Target, dihydroneopterin aldolase from a Thermoplasmatota archaeon: MEKKKTESDKTSKKMKEGEKYFDCTDKERISFELGIKLGALFHQFIGTPVSSKNLKMLEDSIEKTTESQAFVKSAEVKINAPRSVEENEVGPFRYTTLTEEMIEAEVVVRYKNLKAVGKMEYIDEMSYPLMYIESIEKI

Starting binder: SLEDAAELQAAADAGDVPTQTEIVGKFAAESKHIKEVFDKYLELRSSPDGDPQEAMMVLDIARRMSIGIEYIKFH

Structure prediction before any mutation:
Amino acid sequence: MEKKKTESDKTSKKMKEGEKYFDCTDKERISFELGIKLGALFHQFIGTPVSSKNLKMLEDSIEKTTESQAFVKSAEVKINAPRSVEENEVGPFRYTTLTEEMIEAEVVVRYKNLKAVGKMEYIDEMSYPLMYIESIEKI
Amino acid sequence: SLEDAAELQAAADAGDVPTQTEIVGKFAAESKHIKEVFDKYLELRSSPDGDPQEAMMVLDIARRMSIGIEYIKFH
């Protein structure tokens, strides 16, 4: 018997116990959950060293970590590393640190009969890294 | 466990690579995705051609995955 089964059972029990604490609509709930997932992605990985050698692994790792979170259906992450990372593969400056302006992300969350899509991206005309709800739909 | 995640963070703060490796290994036994990253770390560390700096960066990713996934269990 895989350990995954036992962990899923424990997580499901905690989620059921926690439902009584939410005094909100389903749309409010899914919006909250999406916000937490985008924020967790930001908080957990910003500051990670980025190099040409680990870029794909880092993208995959953020995706997998995010997809392990409750209600998450999928996560897609693209890291736009600056050209200097590739040019600095030799010597003490061959990596940079992950910043919010480097991340493009799409997170899809499902709660009951709702699906929400959230985005994280740097908006050039705003000069600002924006996290936002792109859509919420019935499914 | 949350205790393991806290110990992992403390080991990272202290630069205690052996302890980090031990604890990340515990998380890797519970998660296929962490195991894939941790195995890459072990490969880089044991290879004569392995870049020690890259190895440490990969271990850092595995640590962040371990801590991040652990928070999910209690969300």
């Amino acid at each position: 018997m895989e350990k995954k089964k036992t962990e899923s059972d424990k997580t499901s029990k905690k989620m059921k116990e926690g439902e009584k604490y939410f005094d909100c609509t389903d749309k409010e709930r899914i919006s909250f959950e999406l916000g937490i997932k985008l924020g967790a992605l930001f908080h957990q990985f910003i500051g990670t060293p980025v190099s040409s050698k680990n870029l794909k692994m880092l993208e995959d790792s953020i995706e997998k970590t995010t997809e392990s979170q409750a209600f998450v259906k999928s996560a897609e992450v693209k890291i736009n590393a600056p050209r200097s990372v590739e040019e600095n593969e030799v010597g003490p400056f061959r990596y940079t640190t992950l910043t919010e302006e480097m991340i493009e992300a799409e997170v899809v969350v499902r709660y009951k009969n709702l699906k929400a899509v959230g985005k994280m991206e740097y908006i050039d005309e705003m000069s600002y890294p924006l996290m936002y709800i792109e859509s919420i739909e019935k499914i | 466990s949350l205790e393991d995640a806290a110990e992992l963070q403390a080991a990272a703060d202290a630069g205690d690579v052996p302890t980090q490796t031990e604890i990340v290994g515990k998380f890797a036994a519970e998660s296929k995705h962490i195991k894939e990253v941790f195995d890459k770390y072990l490969e880089l560390r044991s290879s004569p051609d392995g870049d020690p700096q890259e190895a440490m960066m990969v271990l850092d990713i595995a640590r962040r995955m371990s801590i991040g996934i652990e928070y999910i269990k209690f969300h």

All structures and binding effects here are computed rather than measured, and they may be mistaken.

## Variant 1

The starting binder is the first parent. Its Asp51 grazes target Lys53, and its Met65 rests on target Ser61. Assume we change aspartate 51 to tyrosine and methionine 65 to tyrosine. Is binding predicted to drop?

Prediction: Yes, it drops. No reliable binding arrangement emerges, so neither ring can be singled out. The parent stays, as it does whenever a variant fails to improve on it.

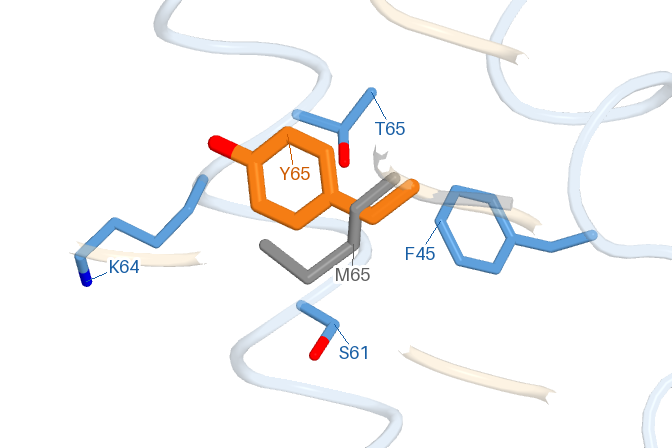
Methionine 65 to tyrosine near target Phe45, Ser61, Lys64 and Thr65, with the old side chain gray, the new one orange and target residues blue. These views use one predicted model apiece and draw its polar contacts as dashes; the discussion ignores those that don't recur across predictions.

## Variant 2

Binder Gly68 skims target Gln44 and Thr65, while binder His75 hydrogen-bonds to target Glu33 and touches Ile36. Does changing glycine 68 to alanine and histidine 75 to glutamine loosen the modelled hold?

Prediction: No, it becomes firmer, and this variant becomes the parent. Ala68 meets target Gln44. Gln75 keeps target Ile36 and hydrogen-bonds through its backbone to Lys37 and Ala70, while binder Phe74 settles against target Thr11 and Lys14. A better-anchored tail and alanine's helix preference may both help.

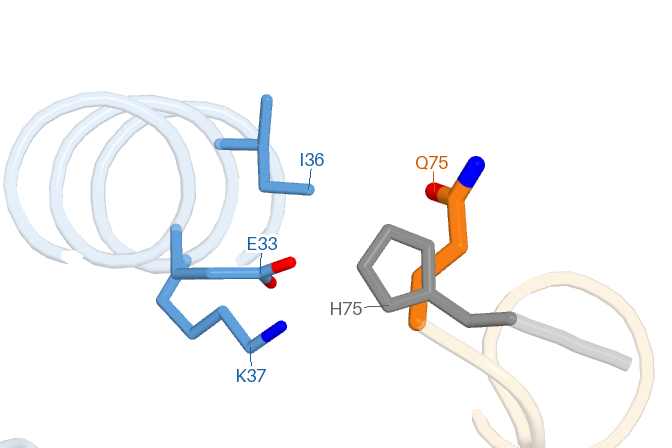
Histidine 75 to glutamine near target Glu33, Ile36 and Lys37.

## Variant 3

Binder Asp60 grazes target Thr48 and Pro49, and binder Ala68 contacts target Gln44. Does predicted binding survive aspartate 60 to lysine and alanine 68 to aspartate?

Prediction: No, it weakens greatly, with no dependable placement of the binder. Burying a charge at 68 could be costly, but the lysine may also contribute.

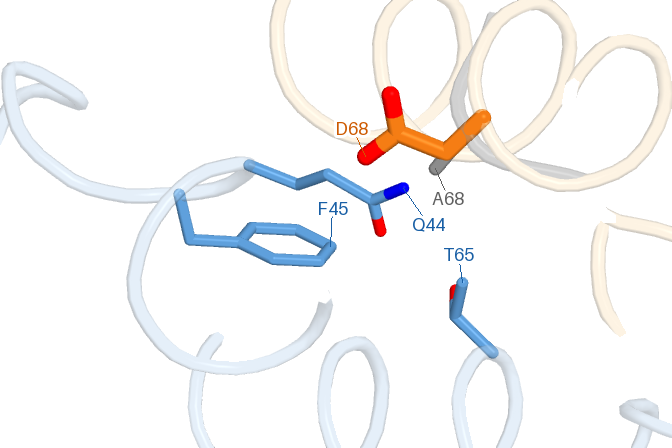
Alanine 68 to aspartate near target Gln44, Phe45 and Thr65.

## Variant 4

Binder Gln53 hydrogen-bonds to target Arg94, and binder Ile72 touches target Gln44 and Gln69. After glutamine 53 to glutamate and isoleucine 72 to tyrosine, does predicted binding go down?

Prediction: No, it goes up substantially, giving a new parent. Glu53 forms a salt bridge with target Arg94, Tyr72 spans target Ile36, Ala40 and Gln69, and binder Met57 gains target Tyr95. Charge pairing and the ring's longer reach over nonpolar surface are both plausible causes.

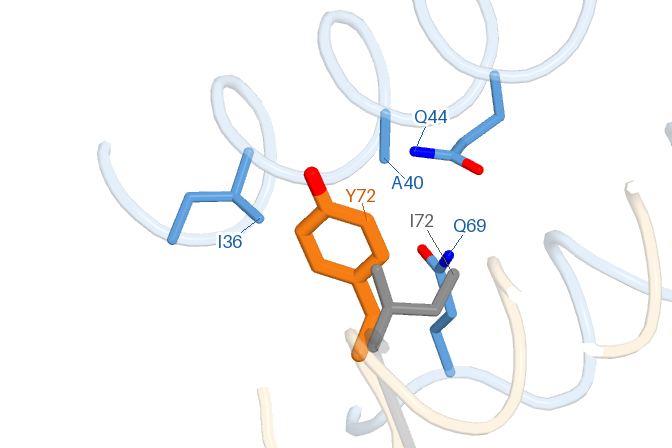
Isoleucine 72 to tyrosine near target Ile36, Ala40, Gln44 and Gln69.

## Variant 5

Binder Ile67 brushes target Gln44, and binder Tyr72 covers target Ile36, Ala40 and Gln69. Is predicted binding preserved with isoleucine 67 to serine and tyrosine 72 to histidine?

Prediction: No, it is reduced. Ser67 makes no lasting contact. His72 hydrogen-bonds to target Gln69 but leaves Ile36 and Ala40, and binder Ile69 and Phe74 lose their contacts. The smaller, more polar ring probably covers this patch poorly.

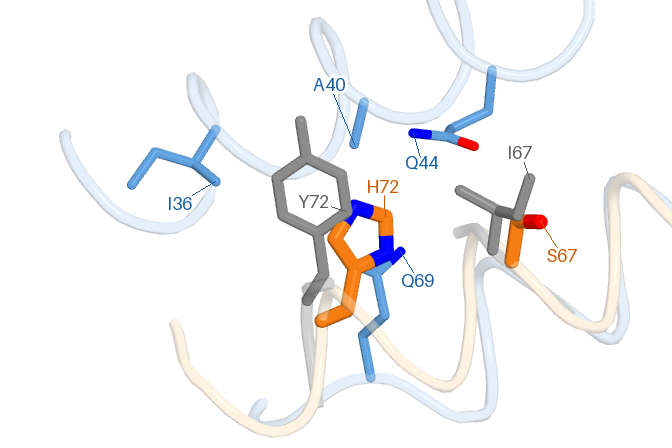
Tyrosine 72 to histidine and isoleucine 67 to serine near target Ile36, Ala40, Gln44 and Gln69.

## Variant 6

Binder His33 touches target Lys64, and binder Tyr72 lies across target Ile36, Ala40 and Gln69. Assume we change histidine 33 to asparagine and tyrosine 72 to phenylalanine. Is binding predicted to drop?

Prediction: No, it stays about level. Asn33 keeps target Lys64, and Phe72 keeps target Ile36 and Ala40, suggesting that the ring matters more than its hydroxyl.

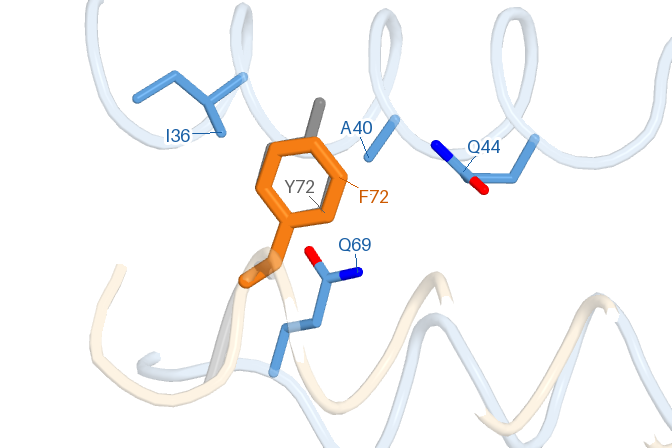
Tyrosine 72 to phenylalanine near target Ile36, Ala40, Gln44 and Gln69.

## Variant 7

Binder Arg64 hydrogen-bonds to target Thr48 and the backbone of Gln44 and Ile46, and lies against Phe45. Binder Phe74 touches target Thr11 and Lys14. Do arginine 64 to tyrosine and phenylalanine 74 to aspartate loosen the modelled hold?

Prediction: Yes, greatly. Tyr64 retains only target Phe45, and Asp74 disengages. Tyrosine cannot reproduce arginine's fan of hydrogen-bond donors, and aspartate lacks a broad nonpolar face; either loss could matter.

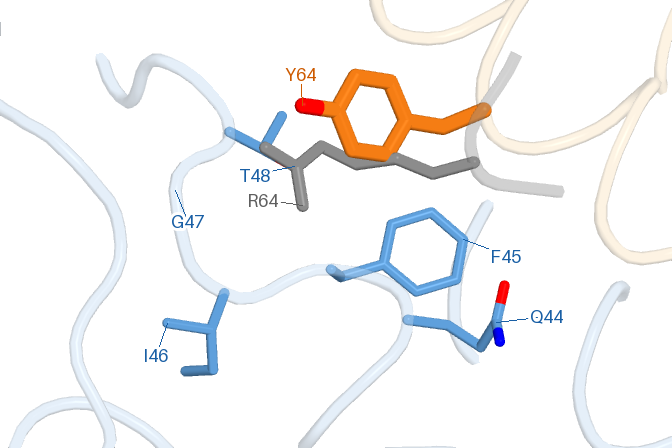
Arginine 64 to tyrosine beside the target stretch from Gln44 to Thr48.

## Variant 8

Binder Glu54 contacts target Lys53. Binder Gln75 touches target Ile36, with a backbone hydrogen bond to Lys37. Does predicted binding survive glutamate 54 to alanine and glutamine 75 to leucine?

Prediction: No, it weakens sharply. Ala54 falls out of contact, Leu75 keeps target Ile36 without the hydrogen bond, and binder Glu70 approaches the like-charged target Glu7. Removing an acid beside a lysine and shifting the tail may both hurt.

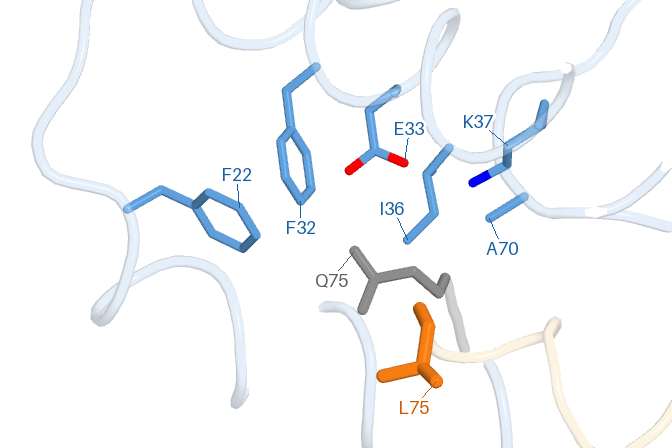
Glutamine 75 to leucine near target Glu33, Ile36, Lys37 and Ala70.

## Variant 9

Binder Glu53 pairs with target Arg94, and binder Ile61 nestles among target Asn54, Met57 and Leu58. After glutamate 53 to glutamine and isoleucine 61 to alanine, does predicted binding go down?

Prediction: Yes, a long way. Gln53 trades the salt bridge for a hydrogen bond to target Arg94's backbone and contacts with Phe93 and Tyr95. Ala61 reaches only target Met57, probably leaving a gap. The two effects cannot be separated.

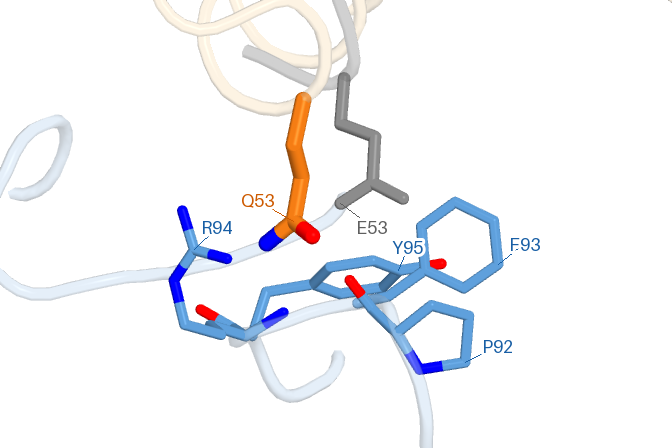
Glutamate 53 to glutamine near target Pro92, Phe93, Arg94 and Tyr95.

## Variant 10

Binder Phe74 rests on target Thr11 and Lys14, and binder Gln75 engages target Ile36 and Lys37. Is predicted binding preserved with phenylalanine 74 to tyrosine and glutamine 75 to valine?

Prediction: No, it is reduced. Tyr74 retains the ring's contacts, but Val75 only skims the target and loses the backbone hydrogen bond, making the short, branched valine the likelier cause.

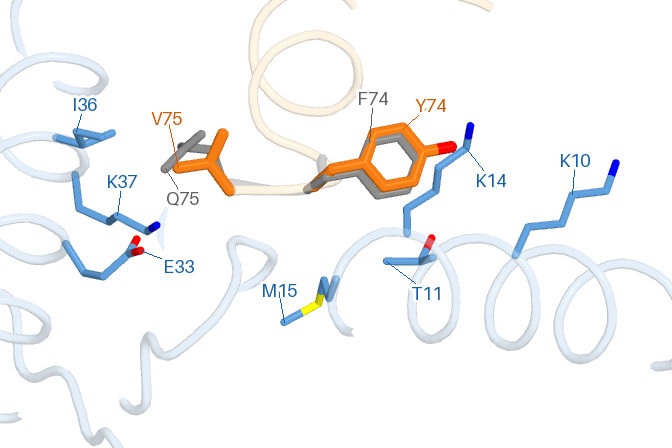
Glutamine 75 to valine and phenylalanine 74 to tyrosine near target Thr11, Lys14, Ile36 and Lys37.

## Variant 11

Binder Ile61 contacts target Asn54, Met57 and Leu58, and binder Met65 contacts target Phe45 and Ser61. Assume we change isoleucine 61 to phenylalanine and methionine 65 to arginine. Is binding predicted to drop?

Prediction: Yes, steeply, and no trustworthy complex emerges. A rigid ring and a charge may both be hard to fit into this largely nonpolar center.

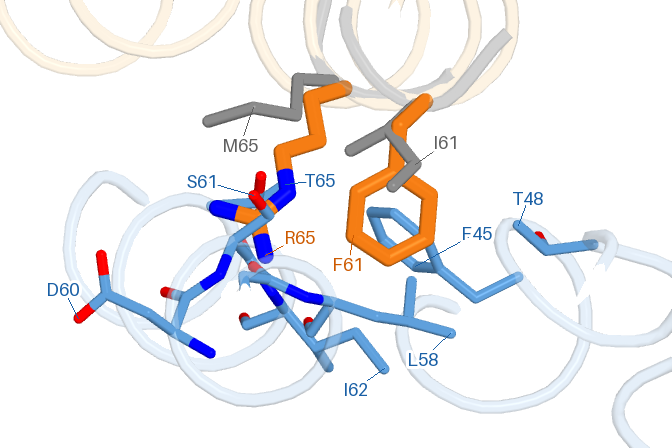
Isoleucine 61 to phenylalanine and methionine 65 to arginine, laid onto the parent's pose, near target Phe45, Met57, Leu58 and Ser61.

## Variant 12

Binder His33 meets target Lys64, and binder Tyr72 covers target Ile36, Ala40 and Gln69. Do histidine 33 to aspartate and tyrosine 72 to phenylalanine loosen the modelled hold?

Prediction: No, it is essentially unaffected. Asp33 touches target Lys64 without forming a salt bridge, and Phe72 contacts target Ala40, Gln44 and Gln69. Again the hydroxyl looks dispensable.

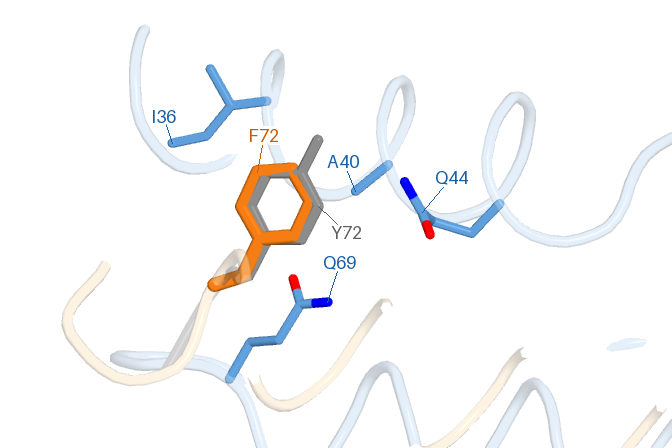
Tyrosine 72 to phenylalanine near target Ile36, Ala40, Gln44 and Gln69.

## Variant 13

Binder Glu54 touches target Lys53, and binder Ala68 touches target Gln44. Does predicted binding survive glutamate 54 to aspartate and alanine 68 to asparagine?

Prediction: Yes, roughly intact. Asp54 forms salt bridges with target Lys53 and Arg94, and Asn68 hydrogen-bonds to target Gln69 and Ala40's backbone. These bonds may merely repay the cost of shedding water.

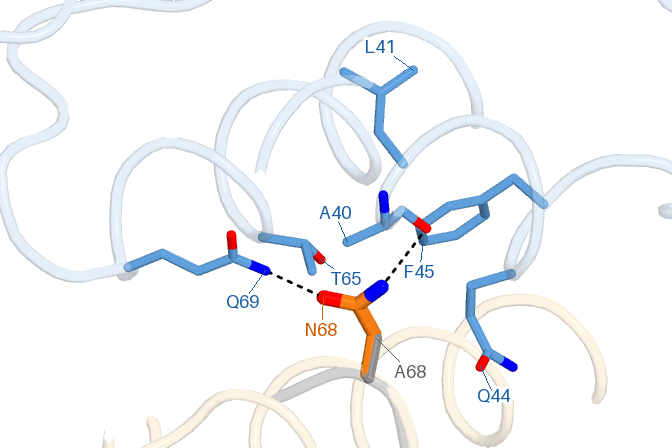
Alanine 68 to asparagine near target Ala40, Gln44, Thr65 and Gln69.

## Variant 14

Binder Asp60 brushes target Thr48 and Pro49, and binder Ile69 leans on target Thr65. After aspartate 60 to glycine and isoleucine 69 to methionine, does predicted binding go down?

Prediction: No, it stays about level. Gly60 makes no persistent contact, while Met69 keeps target Thr65. Apparently Asp60 contributes little and either nonpolar side chain serves at 69.

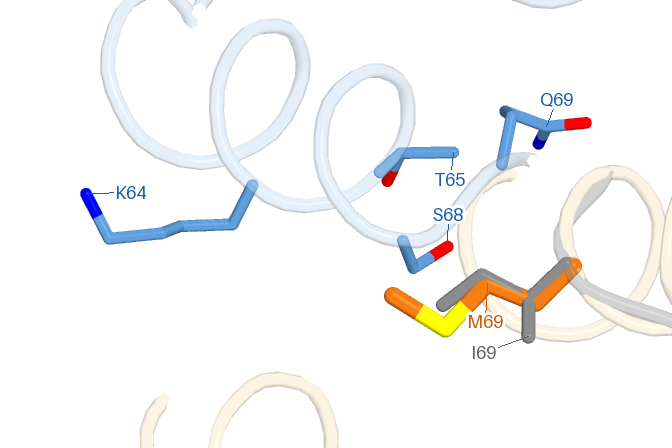
Isoleucine 69 to methionine near target Lys64, Thr65, Ser68 and Gln69.

## Variant 15

Neither Ser31 nor Tyr71 of the binder makes lasting contact with the target. Is predicted binding preserved with serine 31 to aspartate and tyrosine 71 to arginine?

Prediction: Preserved and improved, so this variant becomes the parent. Asp31 stays out of contact and Arg71 only grazes target Gln44, which leaves the gain unexplained.

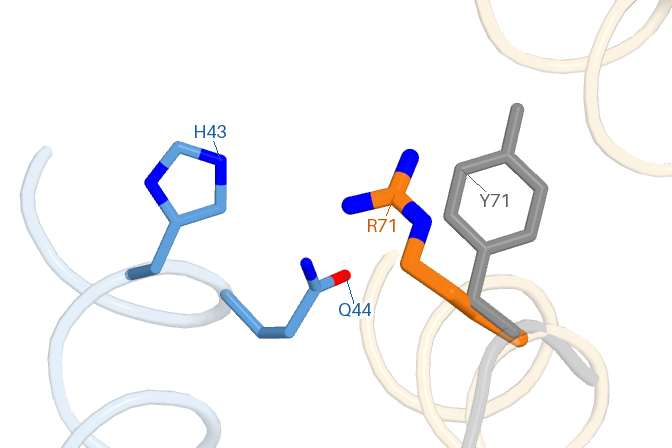
Tyrosine 71 to arginine near target His43 and Gln44.

## Variant 16

Binder Arg64 hydrogen-bonds to target Gln44, Ile46 and Thr48, and binder Phe74 touches target Thr11 and Lys14. Assume we change arginine 64 to phenylalanine and phenylalanine 74 to histidine. Is binding predicted to drop?

Prediction: Yes, heavily. Phe64 lies along target Phe45, Gly47 and Thr48 without hydrogen bonds, and His74 disengages. As in variant 7, a ring seems a poor replacement for arginine, but position 74 again changes alongside it.

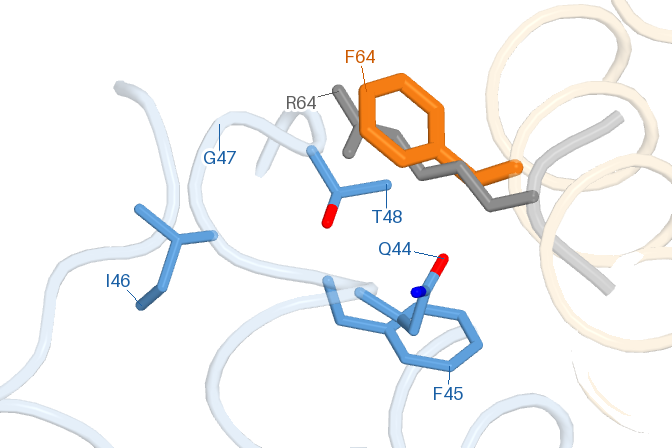
Arginine 64 to phenylalanine beside the target stretch from Gln44 to Thr48.

## Variant 17

Binder Ile61 sits among target Asn54, Met57 and Leu58, and binder Met65 meets target Phe45 and Ser61. Do isoleucine 61 to histidine and methionine 65 to serine loosen the modelled hold?

Prediction: Yes, greatly. His61 hydrogen-bonds to target Thr48 and Pro49's backbone, and Ser65 to target Thr65, but they abandon target Met57 and Phe45, respectively. Polar bonds apparently cannot replace that nonpolar fit.

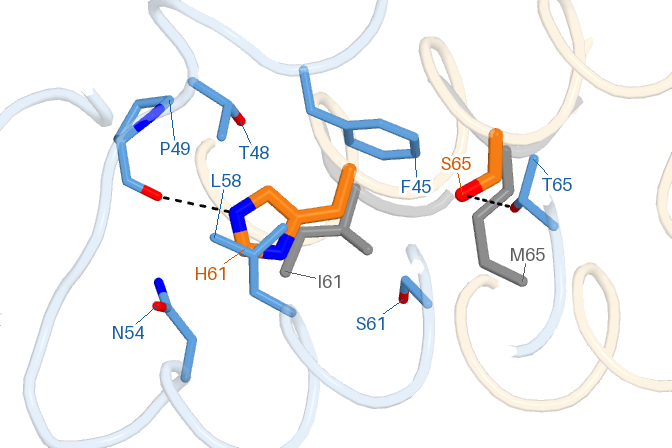
Isoleucine 61 to histidine and methionine 65 to serine near target Phe45, Thr48, Pro49, Leu58 and Thr65.

## Variant 18

Binder Met65 contacts target Phe45 and Ser61, and binder Lys73 skims target Thr11. Does predicted binding survive methionine 65 to phenylalanine and lysine 73 to arginine?

Prediction: No, it weakens sharply, although Arg73 forms a salt bridge with target Glu7. Phe65 touches target Ser61, Lys64 and Thr65 but misses Phe45, and binder Tyr72 loses target Ile36. Methionine's flexibility may fit here better than a ring.

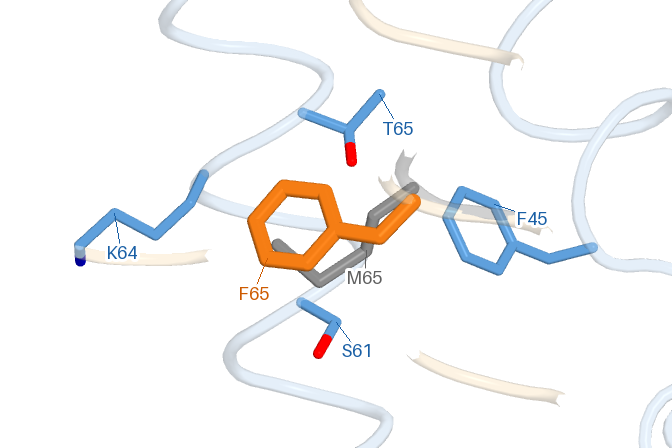
Methionine 65 to phenylalanine near target Phe45, Ser61, Lys64 and Thr65.

## Variant 19

Binder Glu53 pairs with target Arg94, and binder Met57 contacts target Pro49, Val50, Ser51 and Tyr95. After glutamate 53 to tryptophan and methionine 57 to tyrosine, does predicted binding go down?

Prediction: Yes, it goes down. Trp53 rests on target Pro92 and Phe93 with no salt bridge, and Tyr57 keeps only target Pro49 and Tyr95. The added bulk probably fails to compensate for the lost charge pair and fit.

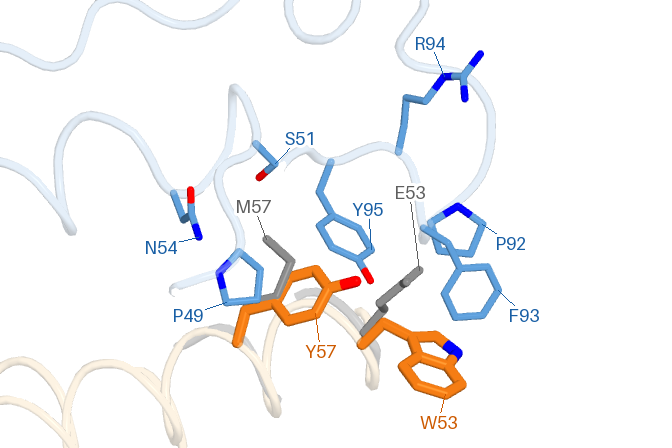
Methionine 57 to tyrosine and glutamate 53 to tryptophan near target Pro49, Phe93, Arg94 and Tyr95.

## What the predictions favor

The best design is variant 15, which also carries the substitutions of variants 2 and 4 and is predicted to bind far better than the starting binder.

Final binder: SLEDAAELQAAADAGDVPTQTEIVGKFAAEDKHIKEVFDKYLELRSSPDGDPEEAMMVLDIARRMSIAIERYKFQ

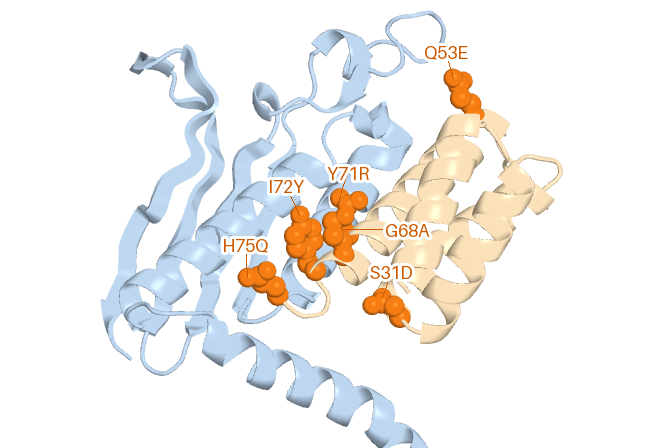
The final complex, with the target pale blue, the binder pale orange and side chains that differ from the start as orange spheres.

Because substitutions come in pairs, individual preferences remain inferences. The predictions favor a binder helix with a nonpolar, nonaromatic center: Met57 against target Pro49 and Tyr95, Ile61 against target Met57 and Leu58, and Met65 against target Phe45. Beside these, binder Arg64 donates hydrogen bonds to target Thr48 and the nearby backbone.

At one end, they favor acids at binder positions 53 and 54, facing target Arg94 and Lys53. At the other, they favor alanine or asparagine at 68, tyrosine or phenylalanine at 72 over target Ile36 and Ala40, Phe74 against target Thr11 and Lys14, and Gln75 by target Lys37. Binder positions 33 and 69 tolerate the alternatives tried, and Asp31 and Arg71 are favored together without a clear reason.

The predictions argue against rings at binder positions 57, 61, 64 and 65, small or polar residues at 61 and 65, aspartate at 68 or 74, histidine at 72 or 74, and leucine or valine at 75. Above all, they disfavor giving up the central nonpolar fit for extra hydrogen bonds or salt bridges.